# Editing a minibinder against an ArsR-family regulator

The target was an ArsR-family DNA-binding transcriptional regulator from the Terrabacteria group, or possibly one domain of it.

Target sequence: MRYACDVEALAALADPVRRELVGLLARRGELAAGELAARFPVSRPAISRHLRVLREAGLVTARAEGKRRLYALDPAPLREIDDWLEPYRDLWARRLDALDTEIARGRRARRTGDDA

Starting binder: EEEEKAEEAAAAAGGGFSVEELEKMKKNFRKIYNLLKKLKKKADEDEAEYIEELIDLIEFLLEILEVFIKQ

Here is the predicted structure of the unmutated complex.
């Protein structure tokens, strides 16, 4: 299954810490790295590395405010993810239909009780 | 002379997406979520593991979309 490798934003979101960072930015808006780090049990350098990965994937933007950098979520990659997933919706629907046919031929999913 | 879709997109509060676009993406992701849950129930153990990872990601994306729609 070659899934997230074709969309950088999906690959970046495979990490649970980066998902939590993105979620925090979505709810709070712009935050400095120190404000983000205060919410996580990880080091400030680890937060900075995660933010760099997110920025390279297009999910986060940064702007200078005096001597600090403020980070914000950029939802633009959500379009790319939606586009990428659309053909898979058809593929998965056909996969489900094929599995249903297979189960119907076998009269059940396995030897013991099931409800498929 | 048609309505300028570019103007609507530029006025969107959701990072350049209109609320209508965000809701459409949410609906698409929800359809995928429902399909993946059905597939997981019927897939073998190896395929179900991969599907679970995708379900977790789609759930997260739905959460993010909801936040932007509510803003």

All structures and outcomes here were computed, and none was tested experimentally.

## Round 1: isoleucine 64 to alanine

Changing isoleucine 64 to alanine gave a much weaker predicted binder than the starting design, which remained the reference. Ile64, on the binder's third helix, had packed against the target's Val22, whereas alanine made no steady contact. Binder Met25 picked up target Arg79, but that apparently could not replace the lost hydrophobic packing.

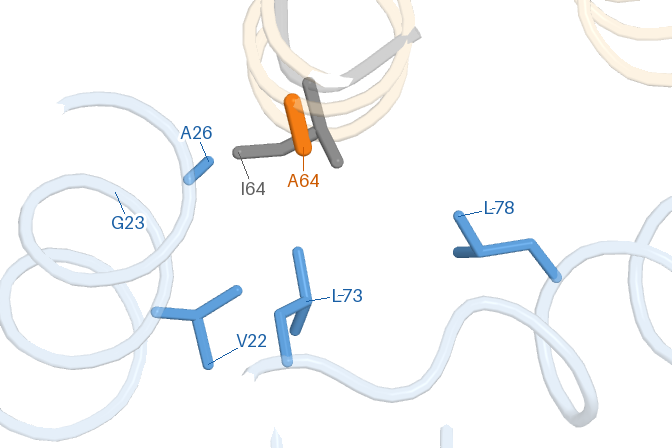
Isoleucine 64 to alanine near target Val22 and Leu73, with the old side chain gray, the new one orange and target residues blue. Each close-up shows one of several predicted models, with close polar atoms joined by dashes; the description keeps to bonds found in a majority of the models.

## Round 2: phenylalanine 29 to leucine

Introducing leucine for phenylalanine 29 lowered predicted binding. From the second helix, the ring had rested on target Ile81, Asp82 and Leu85. Leucine only grazed the latter two, and binder Leu65 lost target Leu78. The smaller side chain probably lacked the reach to cover this patch.

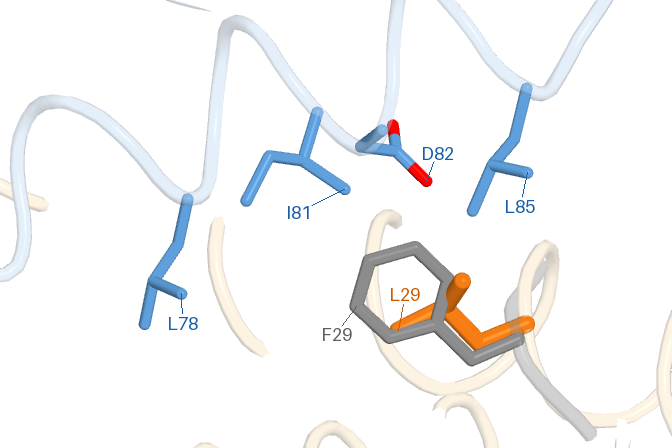
Phenylalanine 29 to leucine beside target Ile81, Asp82 and Leu85.

## Round 3: alanine 11 to tyrosine

Relative to the reference, alanine 11 to tyrosine made an about equivalent binder in the model. Neither side chain at this first-helix position engaged the target steadily. Binder Leu65 again lost target Leu78, here without evident cost.

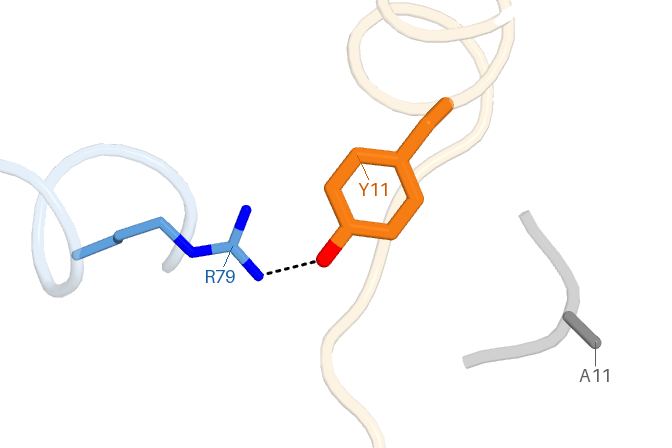
Alanine 11 to tyrosine with target Arg79, the old binder laid onto the new pose.

## Round 4: lysine 41 to arginine

In this binder, lysine 41 to arginine did not appreciably alter predicted binding. The swap kept the positive charge at a second-helix position where neither residue made lasting contact with the target.

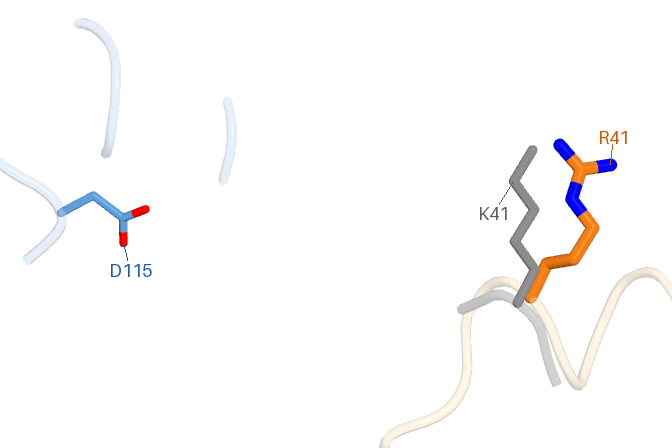
Lysine 41 to arginine, shown with target Asp115.

## Round 5: leucine 61 to arginine

Leucine 61 to arginine likely made the binder far looser. Leu61, on the third helix, had packed against target Ile81, and the variant could not be placed on the target with confidence. Burying a long, charged side chain among hydrophobic residues was presumably too costly.

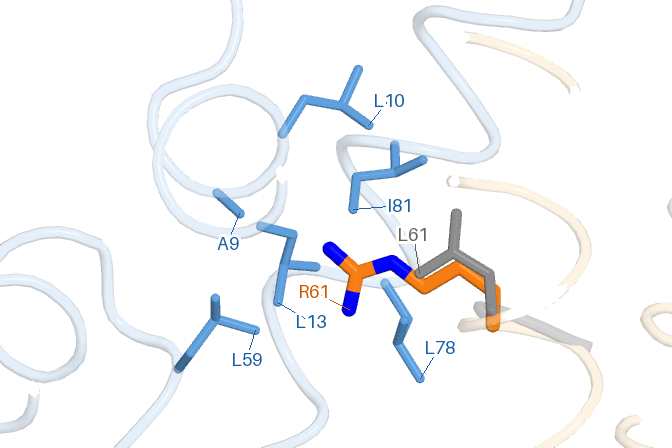
Leucine 61 to arginine among target Leu13, Leu78 and Ile81, the variant laid onto the earlier design's pose.

## Round 6: leucine 57 to isoleucine

The variant with leucine 57 changed to isoleucine was a stronger predicted binder and became the reference. This third-helix position kept target Leu10 and Leu13 and added Ala14, suggesting that the earlier branch point suited the surface. Binder Leu35 also gained target Trp92 and Leu96, and binder Lys31 no longer sat near the like-charged target Arg89. Both shifts may have helped, although binder Leu65 loosened from target Leu78.

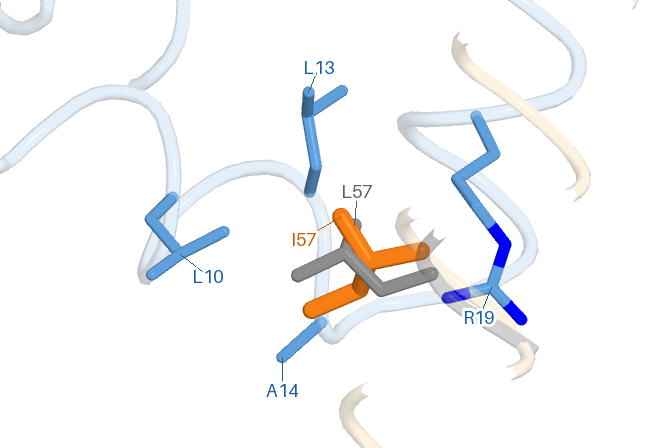
Leucine 57 to isoleucine against target Leu10, Leu13 and Ala14.

## Round 7: leucine 54 to glutamine

Introducing glutamine for leucine 54 lowered predicted binding. Leucine had packed on target Trp92 from the third helix, while glutamine merely brushed target Tyr3. Binder Ile57 lost target Leu10, binder Lys42 lost target Leu99, and binder Lys31 returned to the vicinity of target Arg89. A polar amide was probably a poor substitute against the indole ring.

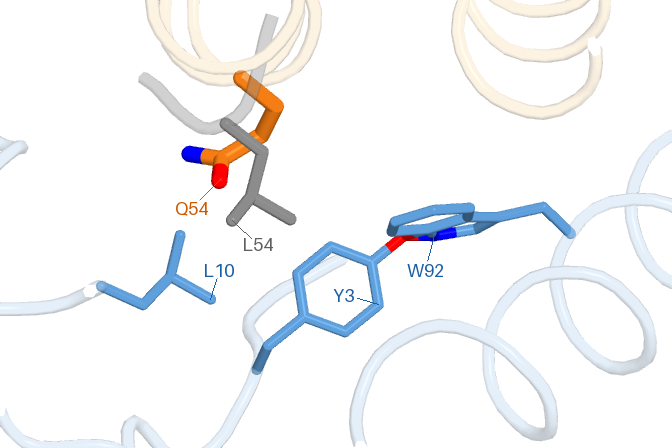
Leucine 54 to glutamine near target Tyr3, Leu10 and Trp92.

## Round 8: phenylalanine 29 to leucine

Relative to the Ile57 reference, phenylalanine 29 to leucine made a poorer predicted binder. Of the ring's target partners, Ile81, Asp82 and Leu85, leucine kept only a faint touch on Leu85, and binder Leu35 lost target Leu96. Seeing the same result in both backgrounds strengthened the case for a large side chain here.

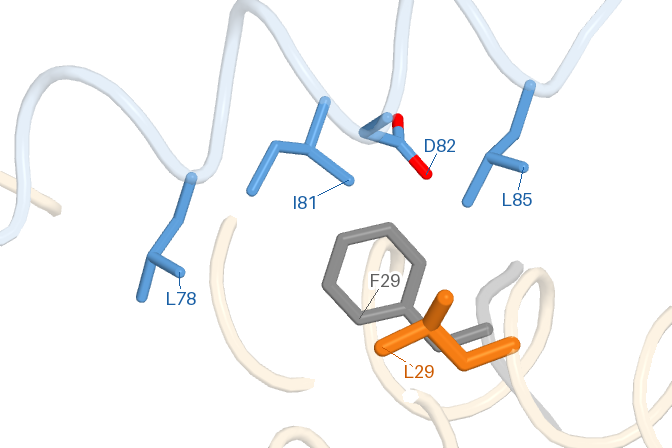
Phenylalanine 29 to leucine in the Ile57 binder, with target Ile81, Asp82 and Leu85.

## Round 9: glutamate 8 to tyrosine

Glutamate 8 to tyrosine left modelled binding essentially unaltered. Neither residue reached the target steadily from the first helix. Elsewhere, binder Lys42 and Phe68 gained packing on target Asp100 and Leu78, respectively, and binder Leu35 lost target Leu96, with little net effect.

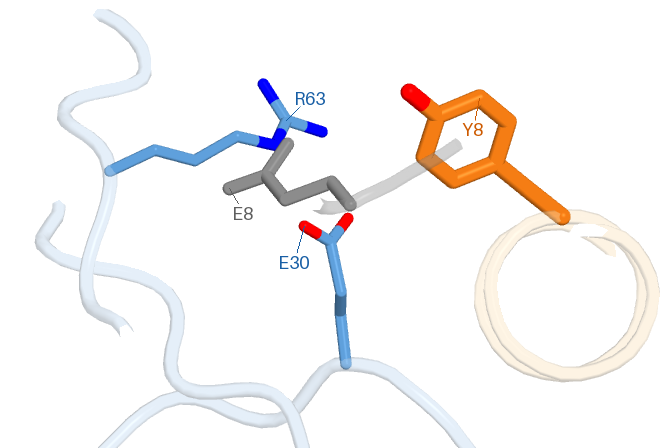
Glutamate 8 to tyrosine with target Glu30 and Arg63, the old binder laid onto the new pose.

## Round 10: leucine 61 to tryptophan

Leucine 61 to tryptophan likely made the binder much looser. In the reference, Leu61 nestled among target Leu13, Leu78 and Ile81, but with tryptophan no reliable binding arrangement emerged. Taken with the arginine result, this suggested a snug hydrophobic site with little room for bulk.

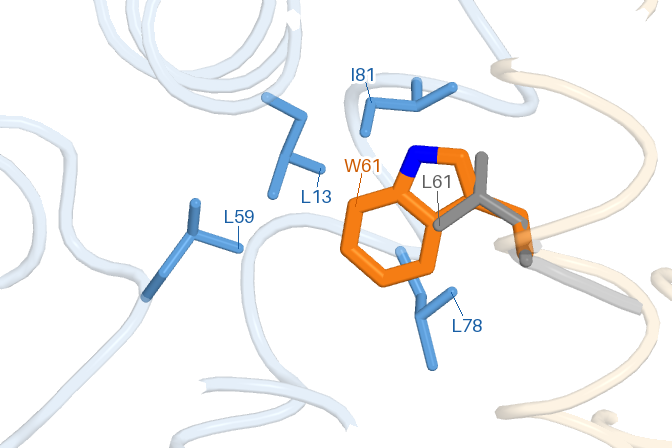
Leucine 61 to tryptophan among target Leu13, Leu78 and Ile81.

## Round 11: leucine 54 to valine

Changing leucine 54 to valine produced a weaker predicted binder. Valine stayed hydrophobic but scarcely reached target Trp92, on which leucine had packed. Together with glutamine, it implied that this position needed both length and nonpolar character.

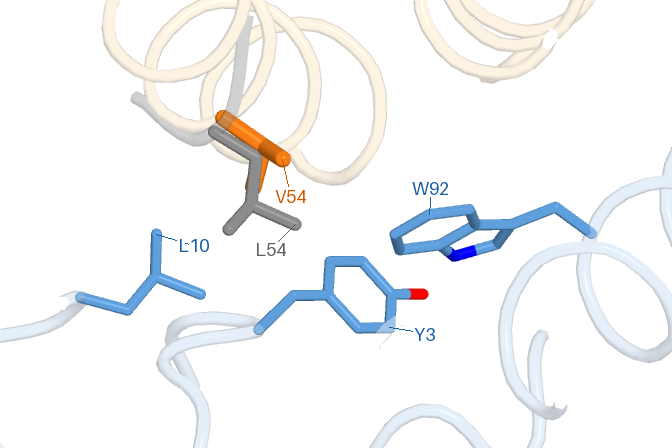
Leucine 54 to valine near target Trp92.

## Round 12: leucine 65 to methionine

Introducing methionine for leucine 65 left predicted binding about intact. Both third-helix side chains only skimmed target Leu78, which binder Phe17 now also contacted. So light a contact seemed to accommodate either hydrophobic shape.

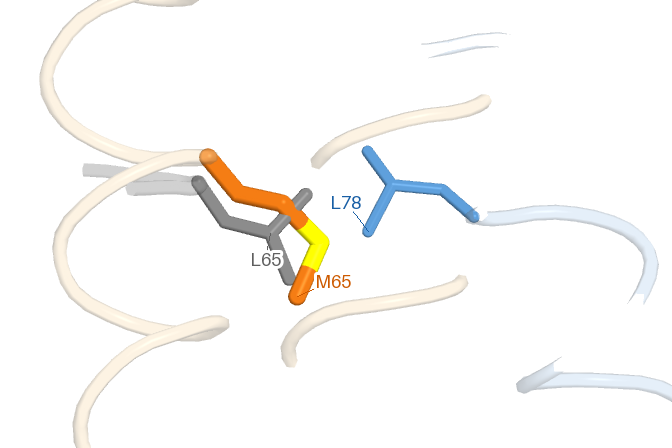
Leucine 65 to methionine next to target Leu78.

## Round 13: leucine 36 to phenylalanine

Relative to the reference, leucine 36 to phenylalanine made a poorer binder in the model. Both residues packed on target Trp92 from the second helix, and binder Asn28 even gained packing on target Arg89. The contacts did not explain the decline, though the larger ring may have fitted awkwardly.

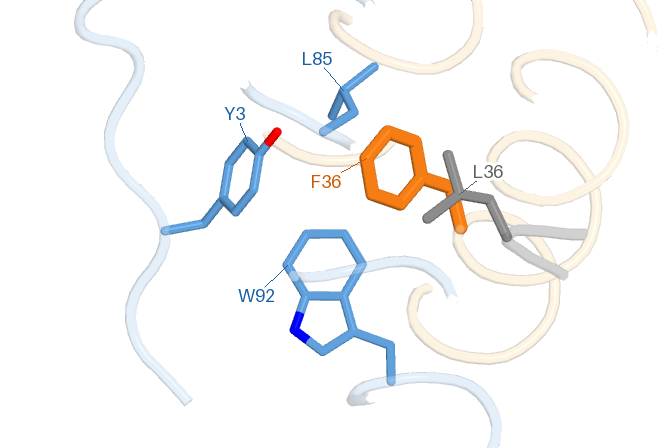
Leucine 36 to phenylalanine beside target Leu85 and Trp92.

## Round 14: isoleucine 64 to tyrosine

In this binder, isoleucine 64 to tyrosine reduced predicted binding. Ile64 now lay only lightly against target Val22, Gly23, Ala26 and Leu73. Tyrosine packed on target Leu59, Leu73 and Leu78 and hydrogen-bonded to the backbone of Asp74, while binder Asn28 and Ile58 gained target Arg89 and Leu85, respectively.

However, binder Ile57 lost target Leu13 and Ala14, binder Lys42 lost target Leu99, and binder Lys31 again neared target Arg89. The ring seemed to win its contacts by displacing others. With alanine also disfavored, an intermediate size looked preferable.

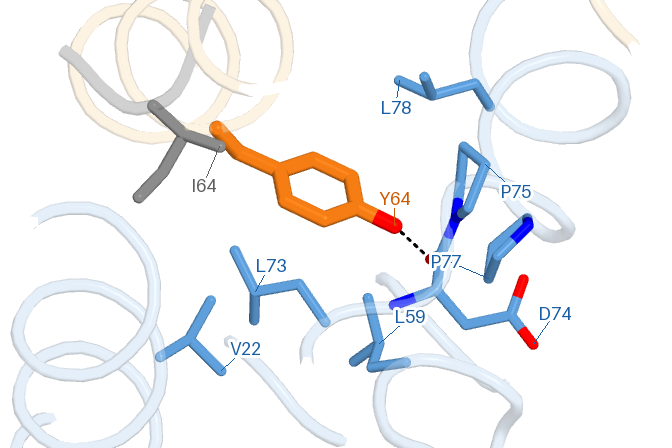
Isoleucine 64 to tyrosine with target Leu59, Leu73, Asp74 and Leu78.

## Round 15: asparagine 28 to valine

Asparagine 28 to valine likely made the binder far looser. Asn28, on the second helix, had hydrogen-bonded to target Asp82, and the variant had no dependable placement. Valine's side chain cannot donate that bond, so it may have left the carboxylate covered without a partner.

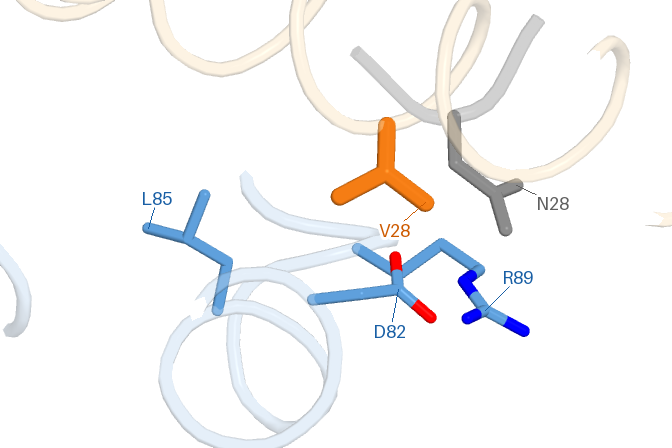
Asparagine 28 to valine near target Asp82 and Arg89.

## Round 16: glutamate 53 to lysine

The variant with glutamate 53 changed to lysine was predicted to bind about as well as the reference. Glutamate had just grazed target Ala14 from the third helix, and lysine made no steady contact, so the charge probably mattered little. Binder Lys31 gained packing on target Arg89, while binder Leu35 lost target Leu96.

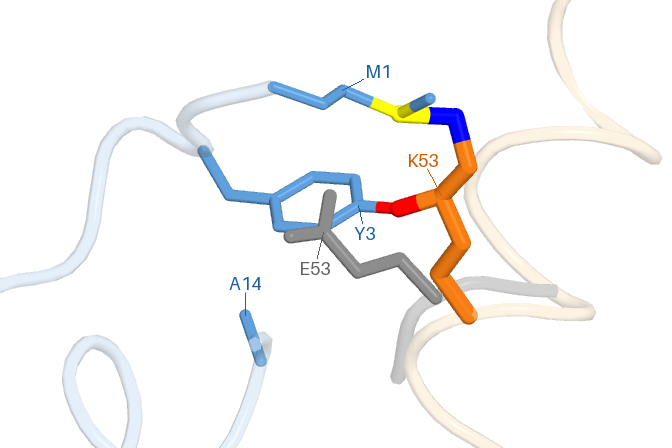
Glutamate 53 to lysine near target Tyr3 and Ala14.

## Round 17: isoleucine 32 to threonine

Introducing threonine for isoleucine 32 raised predicted binding, and this variant became the reference. Isoleucine had packed on target Arg89 and Trp92 from the second helix, whereas threonine hydrogen-bonded to Arg89. Binder Asn28 added a bond from its backbone to that arginine and packed on target Asp82, and binder Met25 gained target Arg79.

Binder Leu35 and Lys42 lost target Leu96 and Ile103, respectively. Giving the arginine polar partners apparently outweighed the hydrophobic packing surrendered.

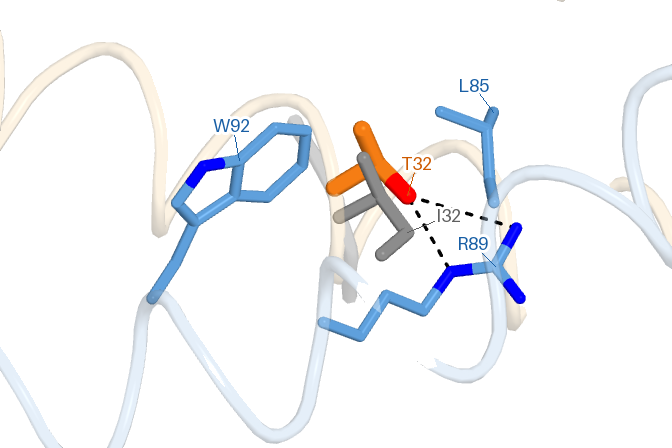
Isoleucine 32 to threonine beside target Arg89 and Trp92.

## Round 18: lysine 42 to tyrosine

Relative to the reference, lysine 42 to tyrosine made a roughly equivalent predicted binder and was not kept. Both second-helix residues packed on target Leu96 and Leu99. Tyrosine gave up the salt bridge to target Asp100 but reached Ile103, and binder Leu35 regained target Leu96. The added packing plausibly balanced the lost charge pair.

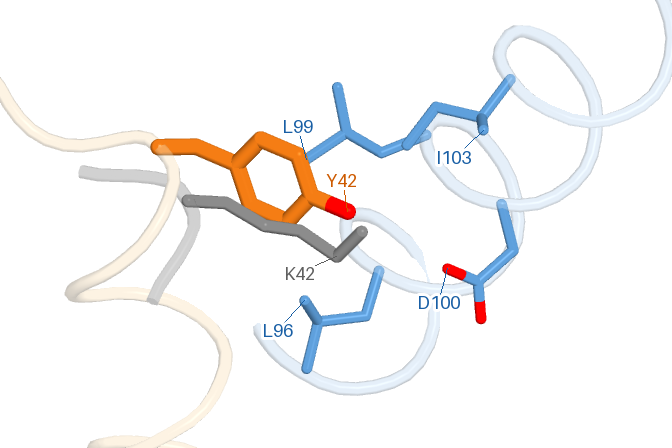
Lysine 42 to tyrosine with target Leu96, Leu99, Asp100 and Ile103.

## The best design and what the target wants

The best design carried only leucine 57 to isoleucine and isoleucine 32 to threonine. It was predicted to bind far better than the start, with a confidently modelled interface.

Best binder: EEEEKAEEAAAAAGGGFSVEELEKMKKNFRKTYNLLKKLKKKADEDEAEYIEELIDIIEFLLEILEVFIKQ

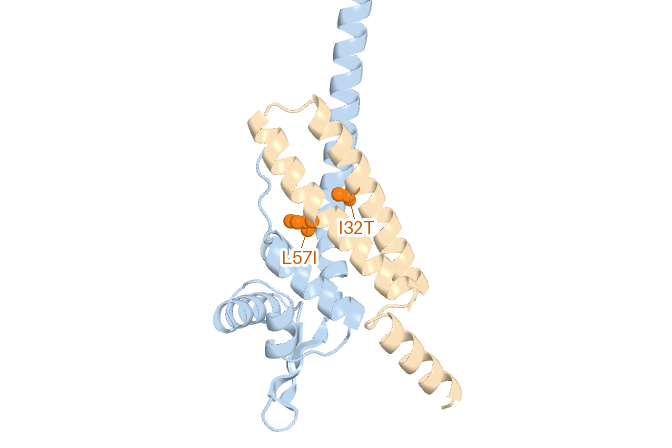
The whole final complex, with the target pale blue, the binder pale orange and the side chains that differ from the start as orange spheres.

The predictions favored closely fitted hydrophobic side chains on the binder's second and third helices. These were Ile57 against target Leu10, Leu13 and Ala14, Leu61 against target Leu78 and Ile81, and Phe29 over target Ile81, Asp82 and Leu85. They also preferred leucine at binder positions 36 and 54 beside target Trp92, and a mid-sized isoleucine at 64, despite its light contact.

At target Asp82 and Arg89, the predictions favored hydrogen-bonding partners, supplied by binder Asn28 and Thr32. Salt bridges from binder Glu21 and Glu47 to target Arg79 and Arg95 persisted but went untested, as did the packing of binder Phe17, Leu39, Phe60 and Phe68. Binder positions 8, 11, 41, 42, 53 and 65 tolerated the edits tried.

The predictions argued most strongly against charge or bulk at binder position 61, alanine at 64 and removing the hydrogen bond at 28. They also disfavored shrinking 29 or 54, making 54 polar, and placing aromatic rings at 36 or 64.